The target was a beta/gamma crystallin from Actinomycetes.

Target sequence, possibly a single domain: MRRTATALGCLALATALPVASAAPAQAAQGTLTVGFQRFENPSGCYTASLWPMSVQNDADTRAVVYSGPDCTGEQVGVVEPGESGVFEFGTSVRID

Starting minibinder sequence: SSLEETYREYQRVLEEFARRQPRAAREAMRQFEEFMRRLRESENRNMELQMAYLMAFMRHQMRMMRRMMERGEDHFPPFQP

A model of the two together, with the target as the first chain:
Amino acid sequence: MRRTATALGCLALATALPVASAAPAQAAQGTLTVGFQRFENPSGCYTASLWPMSVQNDADTRAVVYSGPDCTGEQVGVVEPGESGVFEFGTSVRID
Amino acid sequence: SSLEETYREYQRVLEEFARRQPRAAREAMRQFEEFMRRLRESENRNMELQMAYLMAFMRHQMRMMRRMMERGEDHFPPFQP
Repeated sequence: MRRTATALGCLALATALPVASAAPAQAAQGTLTVGFQRFENPSGCYTASLWPMSVQNDADTRAVVYSGPDCTGEQVGVVEPGESGVFEFGTSVRID
Repeated sequence: SSLEETYREYQRVLEEFARRQPRAAREAMRQFEEFMRRLRESENRNMELQMAYLMAFMRHQMRMMRRMMERGEDHFPPFQP
């Protein structure tokens, strides 16, 4: 909170951490739950080990559900941040 | 439409399946018990999601049982892809 632009070697804006605190944008922040498995800070494609598939998206980016494994086949649904769904014909889910 | 209605239909289908394919019916029942155990252990506080998931699982099993009875198949597939 305080400005720390002192000459003590601190990056003047490091405590504000706008760019230095930029989490890697390549990973979602939060938790994606697919069936009974939890994935912290998920990134990429998750193929379900259990059919039918449930998705609970407690991360900050949308999750896209596919009919085939490894995010192949057709898109059968989308789970927005904070939402959840059951996909009787979903096999994998991508979140970036 | 409701969990109770889905479960009643599931029981009816399972009873018919068990008469025609008793070994496969025992496997279906084992899978149902395992699914229920995992559902309970997940401790997911989203009750609406849990009910929807259980109903989807029962519908999936009913589809498989009906298909097997129609085709005379005797091996109940695993519920994992």

Every structure and binding outcome below was predicted by computation, and none was measured.

## Mutant 1: S42Q+Y53W

Binder S42, on helix 2, lay against target F36. Y53, on helix 3, contacted target G35, F36, P52, M53, S54 and V86 and hydrogen-bonded to the P52 backbone. The mutant ranked far better than the start and became the incumbent, the base for further swaps.

W53 kept the hydrogen bond and traded target M53 for L50. Q42 retained target F36 and bonded to the G35 backbone, while binder L39 loosened from F36. The larger indole probably covered this mostly nonpolar patch more fully, although the swaps were not separated.

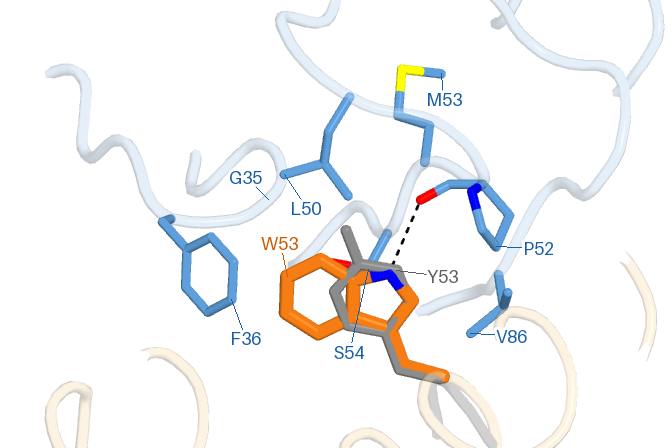
Y53W with target G35, F36, L50, P52, M53, S54 and V86, showing the old side chain in gray, the new in orange and target residues in blue. Here and below, any dashes link polar atoms that lie close in one sampled model; the text follows the consensus of the predictions, so the two can differ.

## Mutant 2: Q50L+M68A

Neither Q50 nor M68, both on binder helix 3, had a steady target contact. The pair ranked far worse than the incumbent and was dropped.

Binder L50 reached target F36, and Q42 lost its bond to target G35. Leucine may have crowded the glutamine at their shared contact, but an effect of M68A could not be excluded.

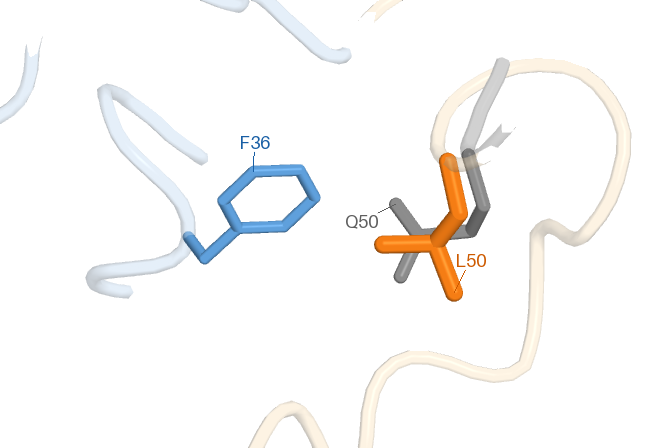
Q50L beside target F36.

## Mutant 3: L39W+W53V

Binder L39, on helix 2, only grazed target F36, whereas W53 spanned the patch around target F36, L50 and P52. This mutant ranked far worse and was discarded.

No reliable binding arrangement emerged. Valine lacks both the reach and the side-chain hydrogen-bond donor of tryptophan, a plausible cause, though the bulk of W39 may have contributed.

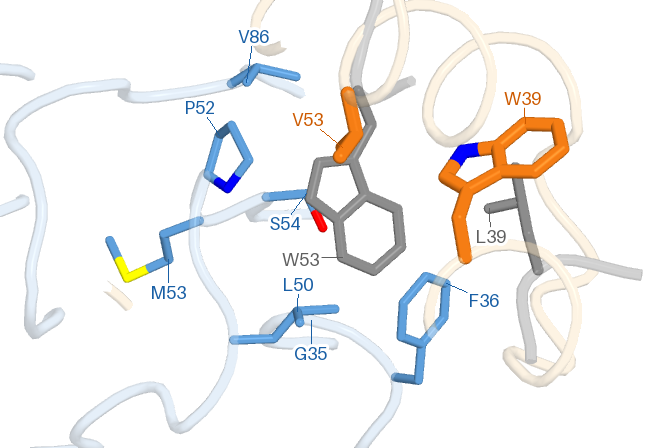
L39W+W53V with the target patch around F36, L50 and P52.

## Mutant 4: Q42S+M68A

Binder Q42 touched target F36 and bonded to the G35 backbone, while M68 had no lasting target partner. The ranking was essentially unchanged, and the incumbent stayed.

S42 kept the F36 contact without the hydrogen bond. That bond therefore seemed dispensable, pointing to Y53W as the main gain in mutant 1. M68A alone also seemed unlikely to explain mutant 2.

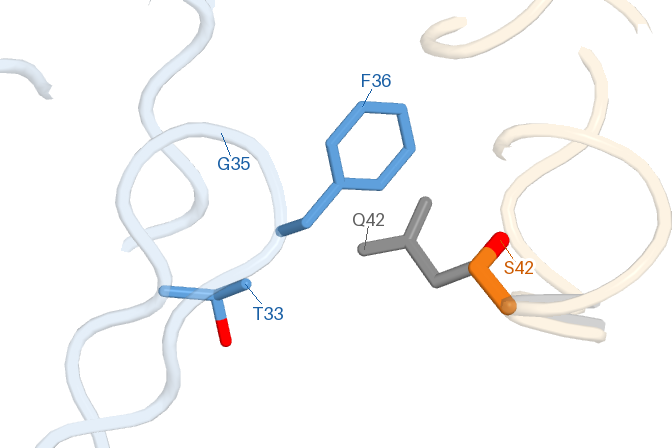
Q42S near target T33, G35 and F36.

## Mutant 5: N46A+L49M+F57Y

Binder loop residue N46 hydrogen-bonded to target S84. On helix 3, L49 rested on target Q56, S84 and G85, and F57 on target P52. Together the swaps ranked far worse, and none was kept.

A46 made no steady contact, M49 shifted to target S84 and V86, and Y57 stayed on target P52. Binder Q42 and N44 lost their bonds to target G35 and Q56, respectively, and W53 lost its packing against P52. Disrupted contacts along the target strands probably contributed.

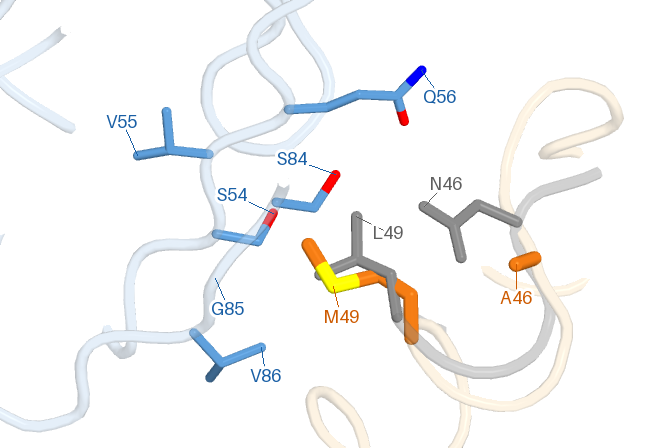
N46A+L49M near target Q56, S84, G85 and V86.

## Mutant 6: N46S+R59K

Binder N46 bonded to target S84, and R59, on helix 3, formed a salt bridge with target E88. The incumbent held, as this mutant ranked far worse.

S46 lost steady contact, and K59 only brushed target E88. Binder N44 and L49 disengaged from target Q56, as did A56 from E88. Preserving polarity and charge was apparently insufficient, perhaps because both replacements were shorter.

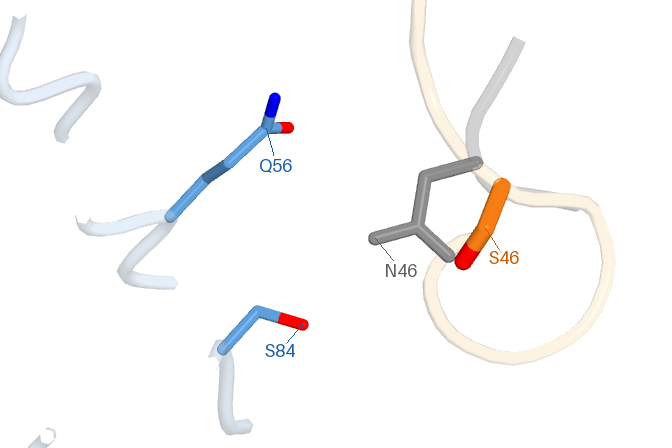
N46S with target Q56 and S84.

## Mutant 7: A52W+A56T

On binder helix 3, A52 lightly touched target V86, and A56 sat against target P52 and E88. The combination ranked far worse and was set aside.

The binder could not be placed with confidence. These alanines probably let the helix approach the target closely, so either the large indole or the branched threonine could have obstructed it.

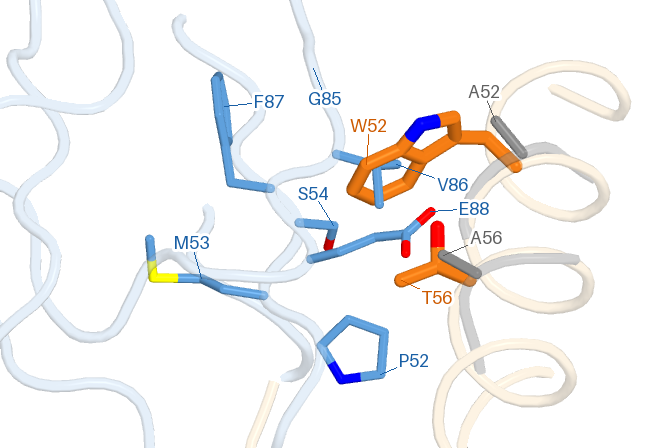
A52W+A56T laid onto the incumbent's pose, near target P52, V86 and E88.

## Mutant 8: R38W+W53E

Binder R38, on helix 2, leaned on target F36, and W53 covered the patch that included F36, L50 and P52. A far worse ranking left the incumbent in place.

The prediction gave no dependable complex. Glutamate would put a charge against largely nonpolar groups and could not donate the bond to the target P52 backbone. This was a likely cause, with the role of R38W unresolved.

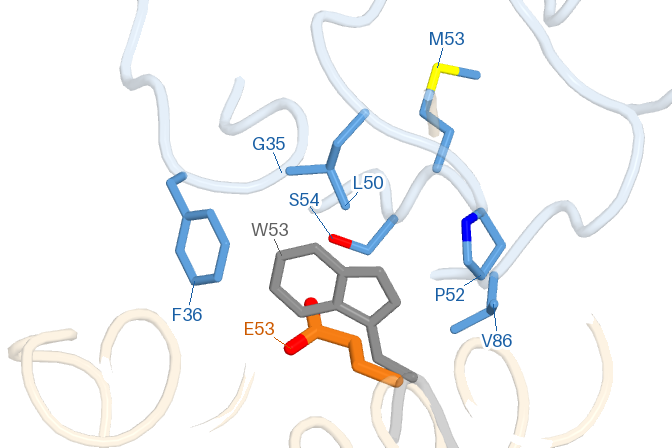
W53E laid onto the incumbent's pose, among target F36, L50, P52 and V86.

## Mutant 9: W53Y+M64I

The contacts of binder W53 extended to target L50, while M64, on helix 3, had no consistent target contact. The mutant ranked far worse and was not retained.

Y53 kept the bond to target P52 but exchanged L50 for M53. I64 made no steady contact, and binder H60 gained one with target W51. The result supported a preference for tryptophan, although branched isoleucine might also have unsettled the helix.

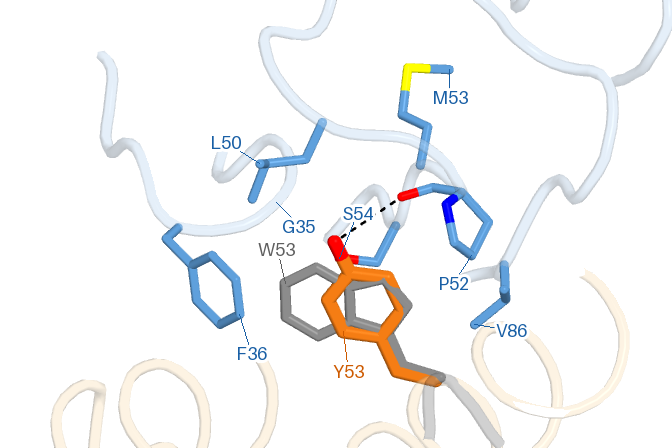
W53Y with target F36, L50, P52 and M53.

## Mutant 10: A56F+F57G

Binder A56 and F57 both touched target P52, and A56 also met target E88. Ranking far worse, this pair was rejected.

Its position on the target was uncertain. Phenylalanine may have been too large for position 56, while glycine removed a packing ring and could have weakened helix 3.

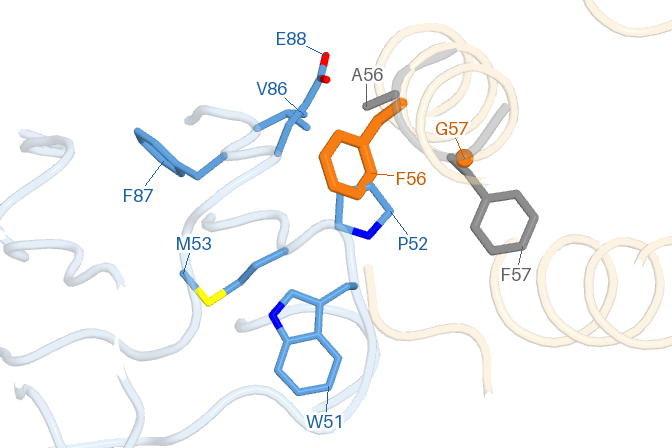
A56F+F57G laid onto the incumbent's pose, near target W51, P52 and E88.

## Mutant 11: R38Q+A56L

Binder R38 contacted target F36, and A56 lay against target P52 and E88. The swaps ranked far worse and went no further.

Q38 maintained its contact. L56 touched target P52 and V86 but no longer E88, and binder R59 lost its salt bridge to E88. The added bulk at position 56 probably disturbed that pairing, though R38Q was not tested alone.

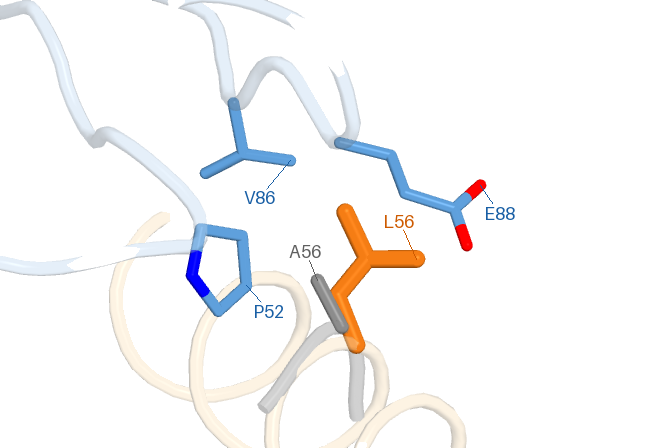
A56L with target P52, V86 and E88.

## Mutant 12: F35Y+F79I

Binder F35, on helix 2, met target F36, while F79, in the C-terminal tail, skimmed target S49 and L50. This mutant ranked about level with the incumbent and did not replace it.

Y35 kept target F36, and both Y35 and I79 settled against target L50. These modest changes to nonpolar packing appeared tolerated, but the added contacts brought no predicted advantage.

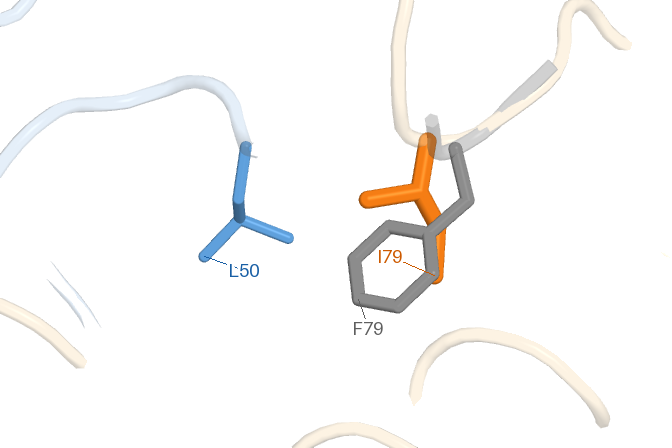
F79I beside target L50.

## Mutant 13: M29R+W53Y+Q80L

Binder M29, on helix 2, lacked a steady target contact. W53 covered target F36, L50 and P52, and tail residue Q80 grazed target S49 and L50. The trio ranked worse, so the incumbent remained.

R29 found no partner, and L80 packed against target L50. Y53 preserved the backbone bond but lost target L50, again suggesting that the smaller ring fitted less well, though the swap was not isolated.

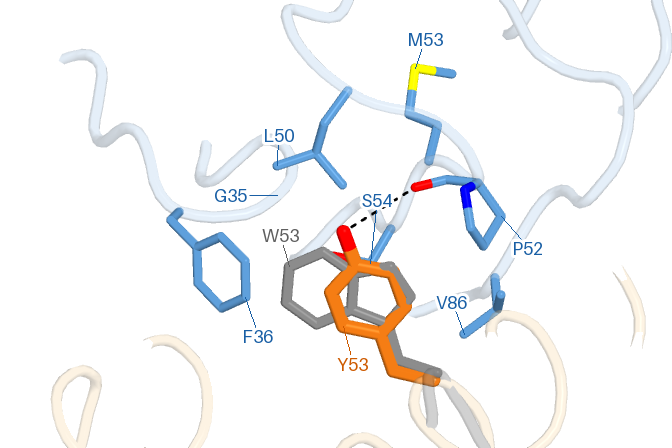
W53Y among target G35, F36, L50, P52 and V86.

## Mutant 14: Q42S+Q50L+P81V

Binder Q42 engaged target G35 and F36, Q50 had no steady contact, and terminal P81 only brushed target S49. The mutant ranked better, and all three swaps passed into a new incumbent.

V81 formed a backbone-to-backbone hydrogen bond with target S49 and packed against S49 and W51. S42 kept target F36 without the G35 bond, binder L39 regained F36, and W53 lost its packing on target P52. Unlike proline, valine has a backbone NH, which may have helped anchor the tail, although P81V was not tested alone. Binder L50 made no steady target contact, in contrast to mutant 2, so its effect may have depended on its neighbours.

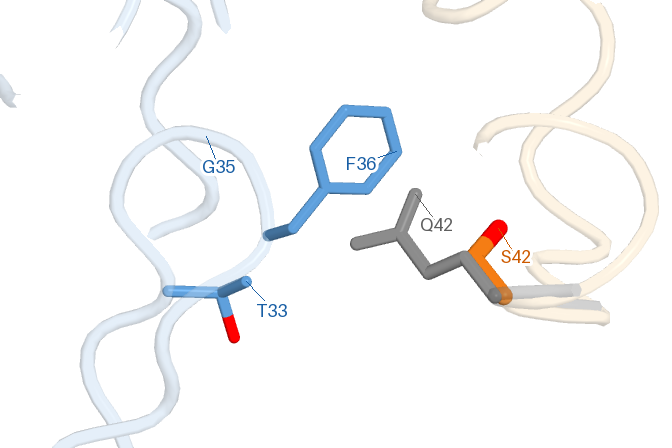
Q42S beside target T33, G35 and F36.

## Mutant 15: L39A+L49A+F79E

In the new incumbent, L39 touched target F36, and L49 lay across target Q56, S84 and G85. F79 contacted target L50 and shared a backbone hydrogen bond with W51. The replacements ranked far worse and were abandoned.

E79 preserved both tail interactions, but A39 scarcely reached target F36 and A49 retained only target Q56. Binder S42, N46 and A56 lost target F36, S84 and E88, respectively. Trimming both leucines probably loosened the interface broadly.

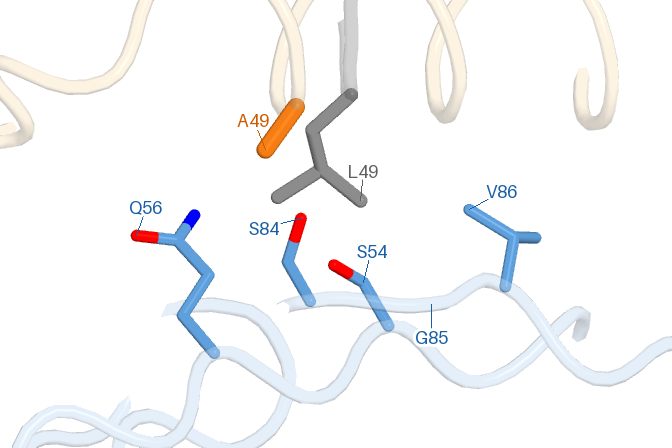
L49A with target Q56, S84 and G85.

## Mutant 16: F35Y+L49I+F79L

Binder F35 had only glancing contact with target F36 and L50. L49 rested on target Q56, S84 and G85, and F79 engaged target L50 and W51. This set ranked far worse, leaving the incumbent unchanged.

No trustworthy pose was obtained. Similar swaps at positions 35 and 79 had been tolerated in mutant 12, so the different branching of I49 was the likeliest cause, although the tail contacts had since changed.

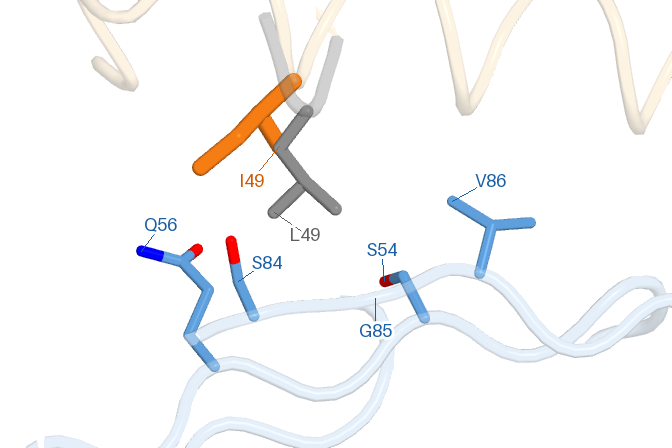
L49I laid onto the incumbent's pose, near target Q56, S84 and G85.

## Mutant 17: F35W+L39I+A56I

Binder F35 skimmed target F36 and L50, L39 pressed on F36, and A56 met target P52 and E88. The mutant ranked far worse and was not adopted.

Its contacts could not be assigned reliably. Crowding at position 56 would fit the other enlargements there, but either helix 2 swap could have contributed.

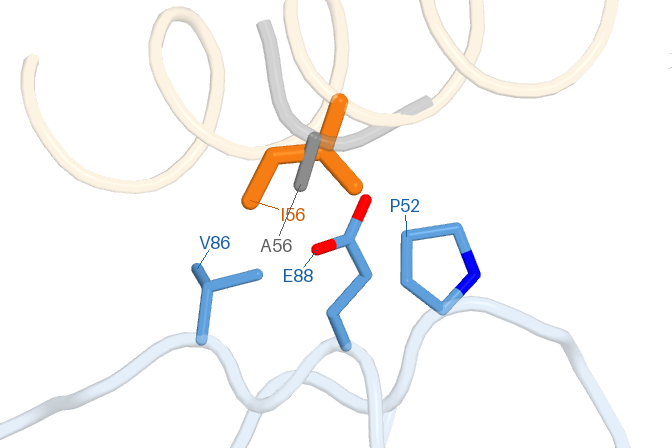
A56I near target P52, V86 and E88.

## Final design and target preferences

Mutant 14 was the best design overall, ranking far better than the start with a confidently predicted interface. Its net swaps were Q50L+Y53W+P81V, since position 42 had returned to serine.

Final sequence: SSLEETYREYQRVLEEFARRQPRAAREAMRQFEEFMRRLRESENRNMELLMAWLMAFMRHQMRMMRRMMERGEDHFPPFQV

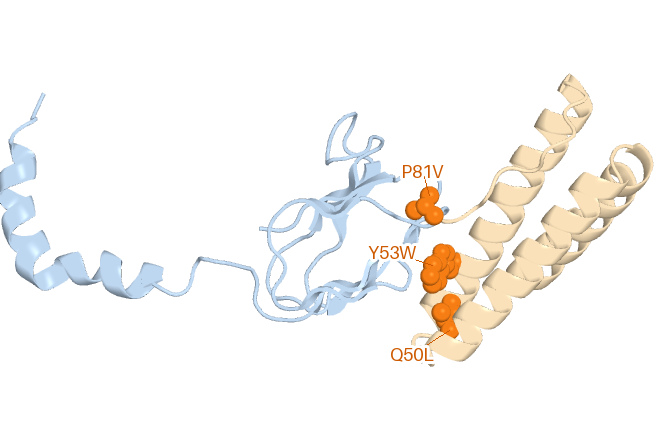
The final complex, with the target in pale blue, the binder in pale orange and side chains that differ from the start as orange spheres.

The predictions favored a large aromatic hydrogen-bond donor at binder position 53, preferably tryptophan, covering target F36, L50 and V86 and bonding to the P52 backbone. The best design also placed leucine at 49 against target Q56, S84 and G85, with asparagines at 44 and 46 bonding to Q56 and S84. A small alanine at 56 and an aromatic ring at 57 met target P52, and arginines at 59 and 63 paired with target E88. Binder R38, L39 and S42 surrounded target F36, while a tail ending in valine offered backbone bonds to target S49 and W51.

The predictions disfavored mutants that shrank or charged binder position 53, enlarged A56, replaced L49, or shortened N46 or R59. Because these swaps always came with others, the recurring patterns at binder positions 49, 53 and 56 gave the firmest guidance.